The most distinctive feature of this site is a tryptophan on a helix, a broad aromatic surface beside a strand rich in glutamate. It belongs to an ASCH domain-containing protein, and the binder is a nanobody, numbered here sequentially along its chain. Whether any of these designs binds is unknown: the structures are models, and every binding outcome was estimated by computation from the predicted interface, with nothing measured in the laboratory.

Target sequence: MKNLQLAVKSEYFDAIKSGEKTEEYRLVNDYWWERLVGRDFDRLIITKGYPKRDDESRRIECKYRGYEIKEITHPHFGSEPVEVFSIKVEL
Starting nanobody: DVQLVESGGGLVNPGGSLRLSCAASGRTLGLHGMGWFRQAPGKEREFVVAILWNGATFDAVSLEGRFTISRDNAKNTVYLQINSLRPEDTAVYYCASDLIIRGNGGKLEIDVDYWGQGTLVTVSS

Structure prediction before any mutation:
């Protein structure tokens, strides 16, 4: 069983937990390319920062459902459009 | 309207190289995913290689890195460099634009909005 683990900021974690946020973005670059393209995962684990393993309050787990490569404009990445891996987050 | 015009196909010897071109009109290539597909006689169209607007590239693993995509934004043109040509590379090669790429492990789905007319590459046996 292989897990993809993504650490996120508190506001994004809370939005995922509430169901308001259904995607998590990562830039298309060499690092994420090697971690995502052609890699099989069973589960997606979202953490609020980097909690200790037994801190369940800061951890969400769901089925890994893949990604779509898309262009977005998002304040986190600046004012210009960027291409991202949009990792599906469906609890 | 988007138009994609491929050129550069022809007859080549095994082990040779060929560069295909795809000129676009009605579209600024640097803002969209572009790619190359091919269709051999009696086979379905298959993915070859793609380049994203930010310059990242990826190719079909089965092609062993013999196919390289590049882009010249000033000429609004993408290129396909084909090296170490083999008879099984004989196919009609299609330029494609506005790719939508979805992946999950080894599964890759690529939707295409615009196709070129194709250019024939024949590798002698």
């Amino acid at each position: 069983m292989k897990n993809l683990q993504l650490a996120v900021k508190s506001e994004y974690f809370d939005a995922i937990k509430s169901g308001e946020k259904t995607e998590e973005y990562r830039l298309v670059n060499d690092y994420w390319w090697e971690r995502l393209v052609g890699r099989d995962f069973d589960r997606l684990i979202i953490t609020k920062g980097y909690p200790k393993r037994d801190d369940e309050s800061r951890r969400i787990e769901c089925k890994y459902r893949g990604y779509e490569i898309k262009e977005i404009t998002h304040p986190h990445f600046g004012s210009e459009p960027v291409e991202v891996f949009s990792i599906k987050v469906e609890l | 309207d988007v138009q994609l015009v491929e050129s550069g196909g022809g007859l080549v010897n095994p082990g040779g190289s060929l560069r295909l071109s795809c000129a676009a009109s009605g579209r600024t290539l640097g803002l969209h995913g572009m790619g190359w597909f091919r269709q051999a006689p009696g086979k379905e169209r298959e993915f070859v290689v793609a380049i994203l607007w930010n310059g990242a590239t990826f190719d079909a693993v089965s092609l062993e890195g013999r196919f390289t995509i590049s882009r010249d934004n000033a000429k609004n043109t993408v290129y396909l460099q084909i090296n170490s040509l083999r008879p099984e590379d004989t196919a009609v090669y299609y330029c494609a634009s506005d790719l939508i790429i979805r992946g999950n492990g080894g599964k890759l789905e690529i939707d295409v909005d615009y196709w070129g007319q194709g250019t024939l590459v024949t590798v002698s046996s």

The tryptophan is the target's Trp33. Near it lie the strand from Tyr67 to Glu71, Glu83 on another strand, and loops containing Val28, Gly38 to Asp40 and Tyr64 to Gly66. In the starting model, the nanobody's second loop placed Phe58 against Trp33, Leu52 against Ile69, and Trp53 against Pro81, Val82 and Glu83. Trp53 also hydrogen-bonded to Glu83 through both its backbone and its side chain, while the side chain of Asn54 bonded to the backbone of Val28. In the third loop, Ile101 and Gly103 paired backbone to backbone with the target's Ile69 and Tyr67, and Gly105 did the same with Gly38 and Arg39. Arg102 formed a salt bridge with Glu68, and Asn104 rested on Tyr64 and Gly66. This design was the first reference.

## Leucine 52 and glycine 106

The first variant carried two substitutions, leucine 52 to arginine and glycine 106 to threonine. Computed binding went down sharply, so the reference stayed. Leu52, in the second loop, had offered a nonpolar side chain to the target's Ile69; Gly106, in the third, had only slight contact with Gly38 and Asp40. The variant's interface could not be modelled reliably, so its new contacts are unknown. Arginine's charge probably suited Ile69 less well than leucine did, but the threonine may have contributed to the loss.

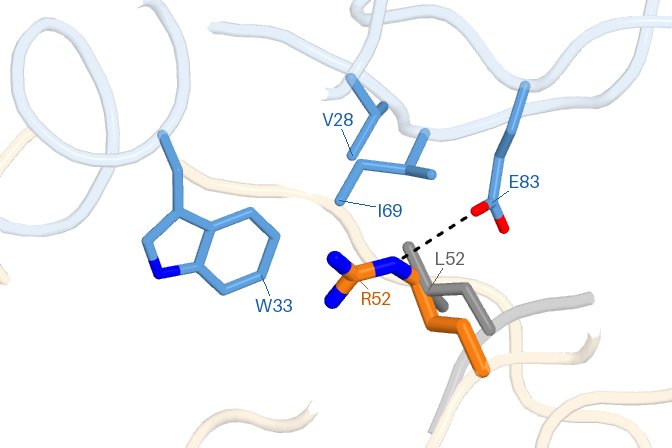
Close-up of leucine 52 to arginine near the target's Val28, Trp33, Ile69 and Glu83, with the old side chain gray, the new one orange and the target's residues blue. Only one of the repeated predictions is pictured each time, with dashes for its possible hydrogen bonds; only those that persist from model to model count as bonds in the text.

## Histidine 32

Next came a single substitution in the first loop, histidine 32 to tyrosine. It was disfavored by the calculation, and the reference was kept. His32 had no lasting contact with the target, and the variant gave no dependable model of what Tyr32 would do. The contacts therefore don't explain the loss.

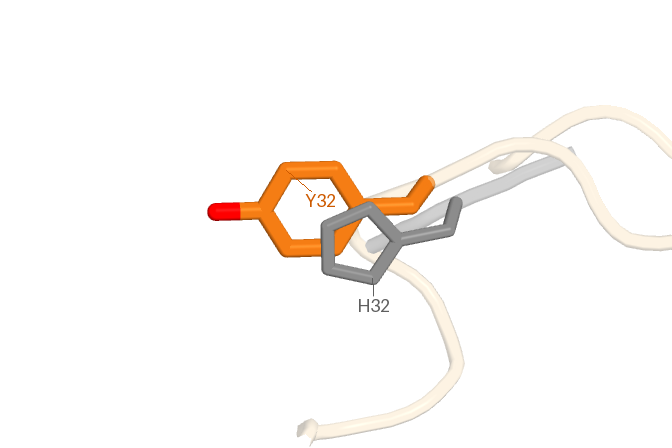
Close-up of histidine 32 to tyrosine, with no target residue close enough to be drawn.

## Arginine 102

In the third loop, arginine 102 to threonine was tried alone. Predicted affinity decreased, and the reference did not change. Arg102 had lain along the target's Glu68 and paired with its negative charge. Threonine is shorter and uncharged, so it could not have replaced that salt bridge, which is a likely reason for the drop. How Thr102 itself would have sat was left unresolved.

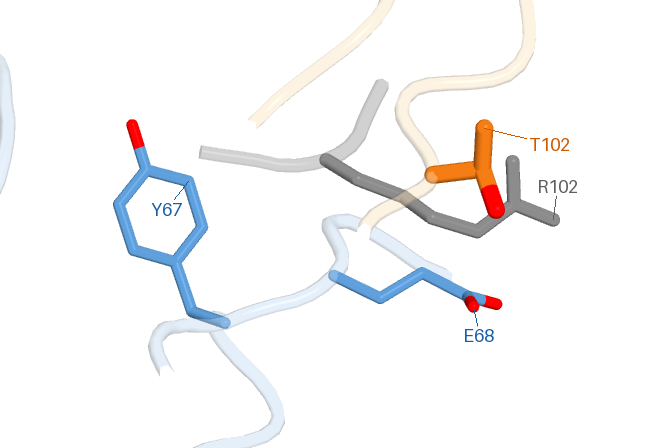
Close-up of arginine 102 to threonine, laid onto the earlier design's pose, near the target's Tyr67 and Glu68.

## Alanine 56, glycine 103 and asparagine 104

This variant combined alanine 56 to phenylalanine, glycine 103 to tyrosine and asparagine 104 to serine. It was disfavored by the calculation, leaving the reference in place. Ala56 had only grazed the target's Trp33, whereas Gly103 held a backbone hydrogen bond with Tyr67 and Asn104 rested on Tyr64 and Gly66. No trustworthy model of the new contacts emerged. A large side chain at 103 may have been hard to fit so close to the strand, but three changes at once leave the cause open.

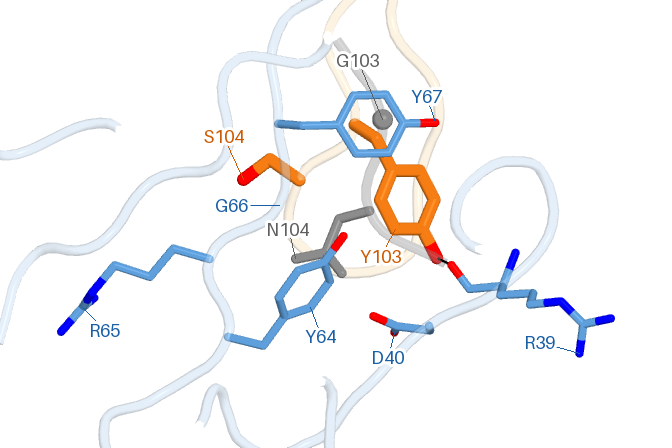
Close-up of glycine 103 to tyrosine and asparagine 104 to serine near the target's Arg39, Asp40, Tyr64, Gly66 and Tyr67.

## Histidine 32, arginine 102 and asparagine 104

Here histidine 32 to tyrosine and arginine 102 to threonine were joined by asparagine 104 to tyrosine. Computed binding fell by a large margin, and the reference held. The first two substitutions had each lost when tried alone, and the threonine again gave up the charge that had paired with the target's Glu68. Tyr104 would have faced the patch around Tyr64 and Gly66, but the model was too uncertain to show whether it did, so its own effect can't be judged.

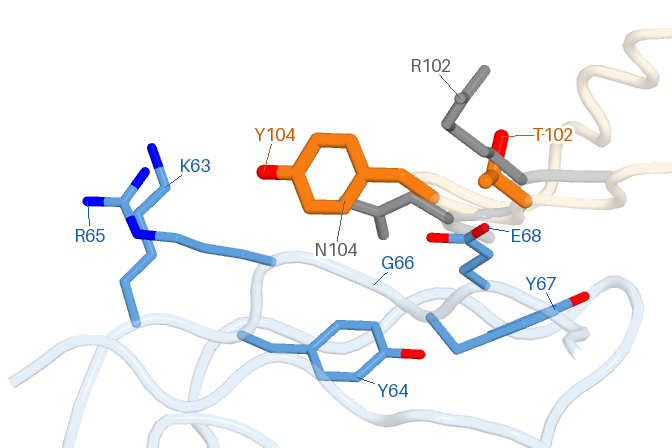
Close-up of asparagine 104 to tyrosine and arginine 102 to threonine near the target's Tyr64, Arg65, Gly66 and Glu68.

## Histidine 32, alanine 56 and arginine 102

Histidine 32 to tyrosine and arginine 102 to threonine appeared again, now with alanine 56 to tyrosine. Predicted affinity was essentially unchanged, so the reference was not replaced. This time the interface could be modelled. Tyr56 lay against the target's Val28, Asn29 and Trp33 and hydrogen-bonded to Asp30, where alanine had done little. Thr102 still touched Glu68, without the salt bridge, and Tyr32 made no steady contact. Elsewhere, Leu52 lost Ile69 and Trp53 lost its side-chain bond to Glu83, while Gly106 gained a backbone bond with Arg39. The new aromatic and polar contacts at 56 may have offset these losses.

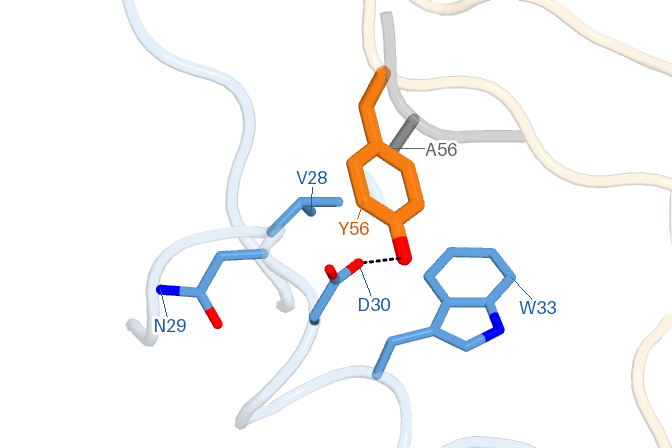
Close-up of alanine 56 to tyrosine near the target's Val28, Asn29, Asp30 and Trp33.

## Glycine 105

Glycine 105 to arginine was then tested by itself in the third loop. Computed binding went down, and the starting design remained the reference. Gly105 had made backbone hydrogen bonds with the target's Gly38 and Arg39. Arginine still has a backbone that can form such bonds, but its bulk may have disturbed a tight fit in this particular design. The variant's pose was too uncertain to check.

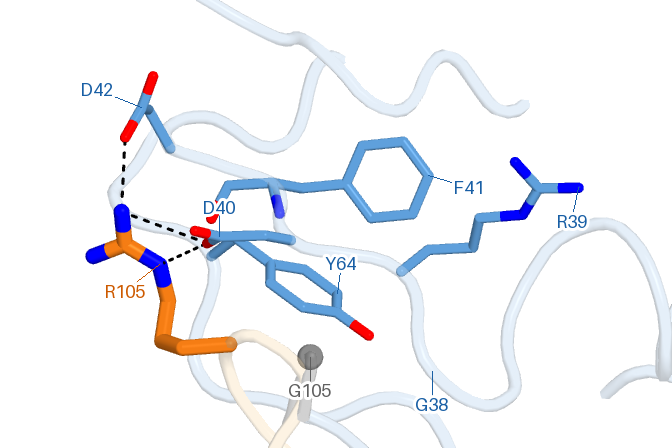
Close-up of glycine 105 to arginine near the target's Gly38, Arg39, Asp40 and Tyr64.

## Alanine 56, arginine 102 and asparagine 104

The next variant joined alanine 56 to tyrosine, arginine 102 to threonine and asparagine 104 to tyrosine, with His32 left as it was. It was strongly favored by the calculation and became the new reference. Tyr56 again covered the target's Val28, Asn29 and Trp33 and bonded to Asp30. Tyr104 reached across Tyr64, Arg65 and Gly66, more than asparagine had touched. Thr102 kept contact with Glu68 but not the salt bridge. Leu108 now met Val37 and Tyr67, and Gly106 paired with Arg39 through the backbone, although Leu52 lost Ile69 and Gly105 lost its bond with Gly38. The two broad tyrosines plausibly helped, but the gain belongs to the combination.

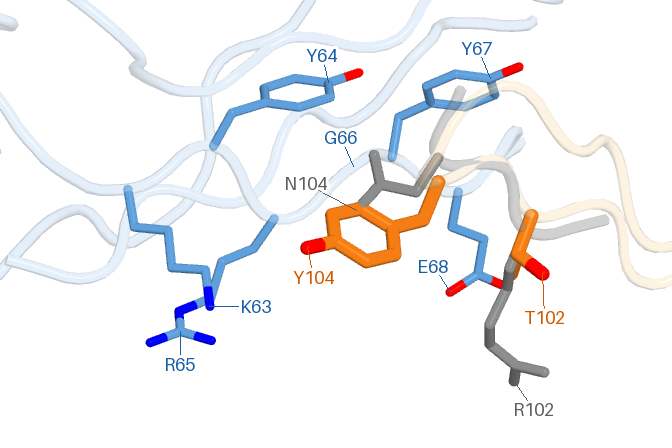
Close-up of asparagine 104 to tyrosine and arginine 102 to threonine near the target's Tyr64, Arg65, Gly66 and Glu68.

## Glycine 103

On this new reference, glycine 103 to valine was tried alone. Predicted affinity decreased greatly, and the substitution was not carried forward. Gly103 had paired backbone to backbone with the target's Tyr67. The variant's contacts could not be read with confidence; the likeliest problem is valine's added bulk so close to the strand.

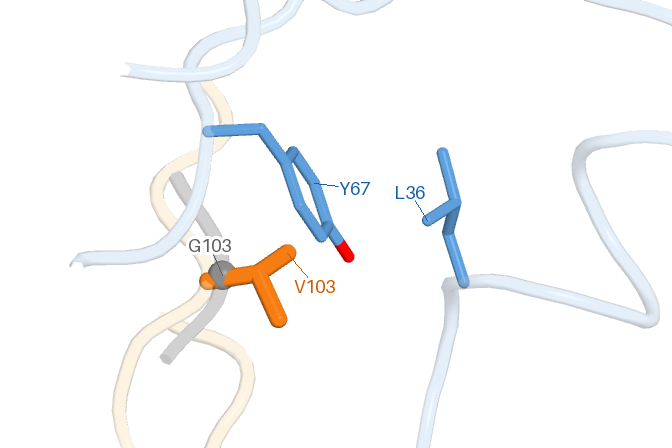
Close-up of glycine 103 to valine, laid onto the earlier design's pose, near the target's Leu36 and Tyr67.

## Tryptophan 53

Tryptophan 53 to lysine, in the second loop, was favored by the calculation, a plain improvement that became the reference. Trp53 had leaned on the target's Pro81 and Glu83 and hydrogen-bonded to Glu83 through its backbone. Lys53 gave those contacts up and turned to Glu71, forming a salt bridge. A positive charge probably suits this acidic stretch of the target well enough to repay the lost aromatic surface.

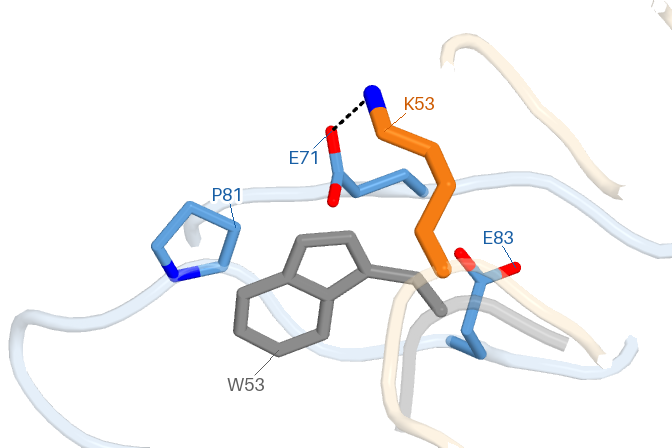
Close-up of tryptophan 53 to lysine near the target's Glu71, Pro81 and Glu83.

## Phenylalanine 58, glycine 103 and tyrosine 104

Phenylalanine 58 to tyrosine, glycine 103 to valine and tyrosine 104 to phenylalanine were introduced together. Computed binding dropped heavily, and the lysine-bearing reference stayed. Phe58 had covered the target's Trp33, Gly103 had paired with Tyr67, and Tyr104 had spread over Tyr64, Arg65 and Gly66. The new interface was not reliably modelled. Valine 103 had already cost the previous reference dearly, so it may account for much of the loss; the other two substitutions can't be judged from this result.

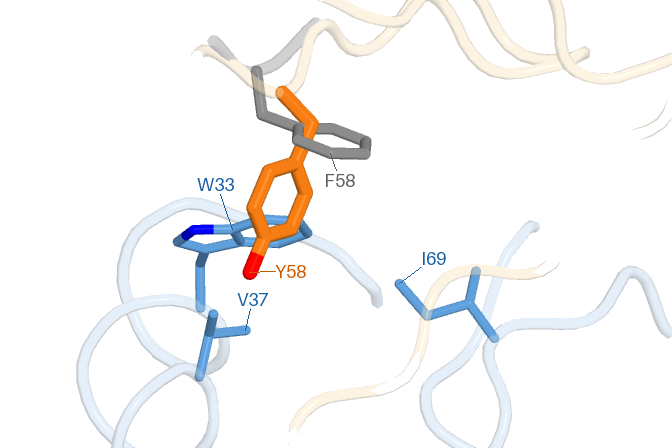
Close-up of phenylalanine 58 to tyrosine, laid onto the earlier design's pose, near the target's Trp33, Val37 and Ile69.

## Glycine 103 and glycine 105

Glycine 103 to valine returned alongside glycine 105 to arginine. The pair was strongly disfavored by the calculation, and neither was retained. Yet Arg105 formed a salt bridge with the target's Asp40, though it also came near the like-charged Lys63. Val103 kept the backbone bond to Tyr67 and touched its side chain as well. The whole pose shifted, however: Ile101 lost its packing against Ile69, Tyr104 left Tyr64, and Gly106 lost its bond with Arg39. Accommodating the bulkier valine may have cost more than the new ion pair returned.

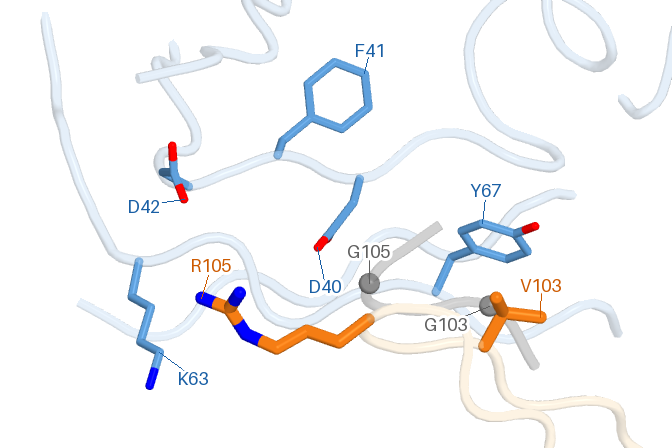
Close-up of glycine 105 to arginine and glycine 103 to valine near the target's Asp40, Lys63 and Tyr67.

## Glycine 103 again

Glycine 103 to valine was now tried alone on the lysine-bearing reference. Predicted affinity again decreased by a large margin, and the reference stood. Val103 kept the backbone bond with the target's Tyr67 and gained packing there, so a lost bond is not the explanation. Instead the pose moved, and Lys53 no longer packed on Glu71, nor Thr102 on Glu68. Valine's extra bulk probably displaced the loop.

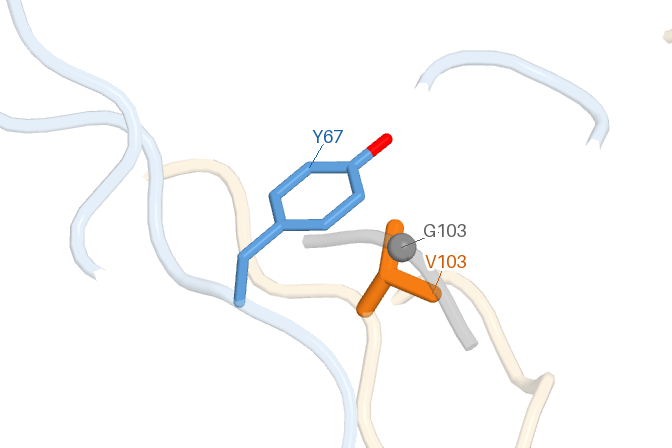
Close-up of glycine 103 to valine near the target's Tyr67.

## Tyrosine 104 and glycine 106

Tyrosine 104 to tryptophan was paired with glycine 106 to tyrosine. Computed binding went down steeply, with no change of reference. Trp104 touched only the target's Arg65, where tyrosine had also covered Tyr64 and Gly66. Tyr106 bonded to Lys2 and lay on Arg39 and Asp40, but the backbone bond between position 106 and Arg39 was gone. Two larger side chains in neighboring positions may have fitted poorly; which one did more harm is unclear.

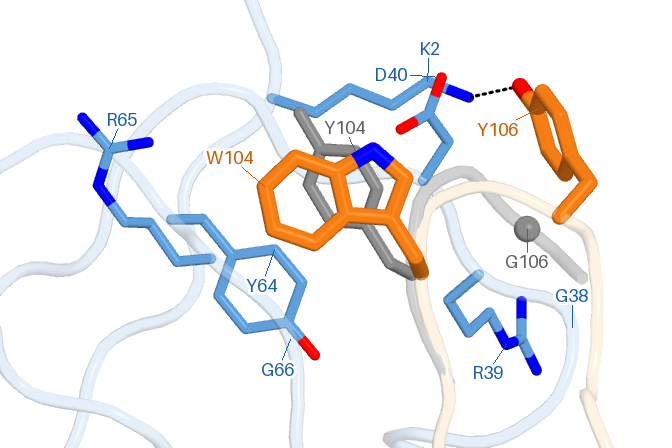
Close-up of glycine 106 to tyrosine and tyrosine 104 to tryptophan near the target's Lys2, Arg39, Asp40, Tyr64 and Arg65.

## Leucine 52 and glycine 105

Leucine 52 to tyrosine and glycine 105 to aspartate came next. The calculation disfavored them strongly, and the reference survived. Leu52 now rested on the target's Glu83, while Gly105 barely met Arg39 and Asp40. No dependable pose showed the replacements. An aspartate near Asp40 would probably be repelled, but the tyrosine may have done harm too.

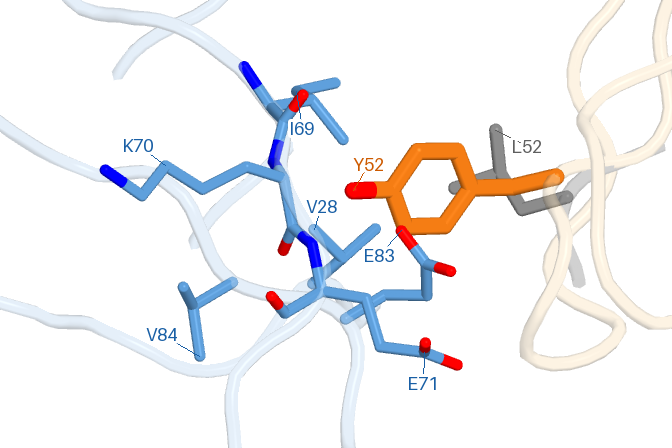
Close-up of leucine 52 to tyrosine, laid onto the earlier design's pose, near the target's Val28, Ile69, Glu71 and Glu83.

## Leucine 29 and glycine 105

The last variant combined leucine 29 to glutamate, in the first loop, with glycine 105 to arginine. Computed binding went up plainly, and this design became the reference. Arg105 packed on the target's Asp40 and formed a salt bridge, a natural match of opposite charges. Neither Leu29 nor Glu29 made steady contact, but His32 now packed on Glu83 and hydrogen-bonded to it. The two substitutions were not separated, so the share owed to each is unknown.

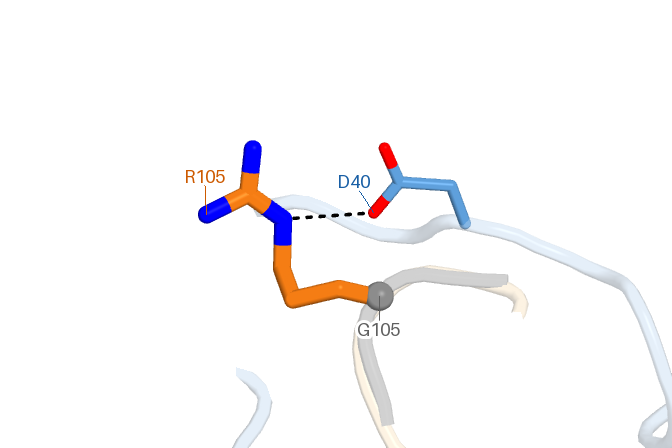
Close-up of glycine 105 to arginine near the target's Asp40.

## The final design

That last variant was the best of the run, with predicted binding far stronger than the starting design's. It carried Glu29, Lys53, Tyr56, Thr102, Tyr104 and Arg105.

Final nanobody: DVQLVESGGGLVNPGGSLRLSCAASGRTEGLHGMGWFRQAPGKEREFVVAILKNGYTFDAVSLEGRFTISRDNAKNTVYLQINSLRPEDTAVYYCASDLIITGYRGKLEIDVDYWGQGTLVTVSS

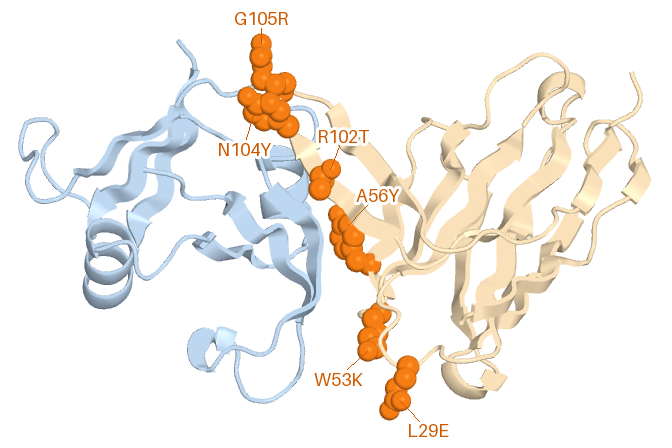
The whole final complex, with the target pale blue, the binder pale orange and the side chains that differ from the start shown as orange spheres.

## What this target wants from a binder

The predictions favored a third loop that ran close along the target's strand. Ile101 and Gly103 paired with Ile69 and Tyr67 through their backbones, and position 103 needed to stay glycine: valine alone lost heavily in two references, even when the bond survived. Gly106 is also best kept, since both replacements fell in losing pairs, though neither was tested alone.

Around Trp33, the predictions favored aromatic side chains: Phe58, which was never changed on its own, and Tyr56, which also reached Asp30. Tyr104 suited the patch at Arg65 and Gly66 in the best designs, though its benefit was never isolated.

Charge should complement the target's acids. Lysine at 53, facing Glu71, has the clearest support, having improved the design alone. Arginine at 105 could pair with Asp40, but it lost in the starting design and gained only later, alongside Glu29, so its value depends on context. At 102, threonine lost when tried alone but was tolerated in the better combinations.

Leucine is the cautious choice at 52, as arginine and tyrosine there both appeared in heavily losing pairs. Histidine is preferable to tyrosine at 32, and in the final model it bonded to Glu83. Above all, the predictions advise against bulk at position 103, and more tentatively against a negative charge near Asp40.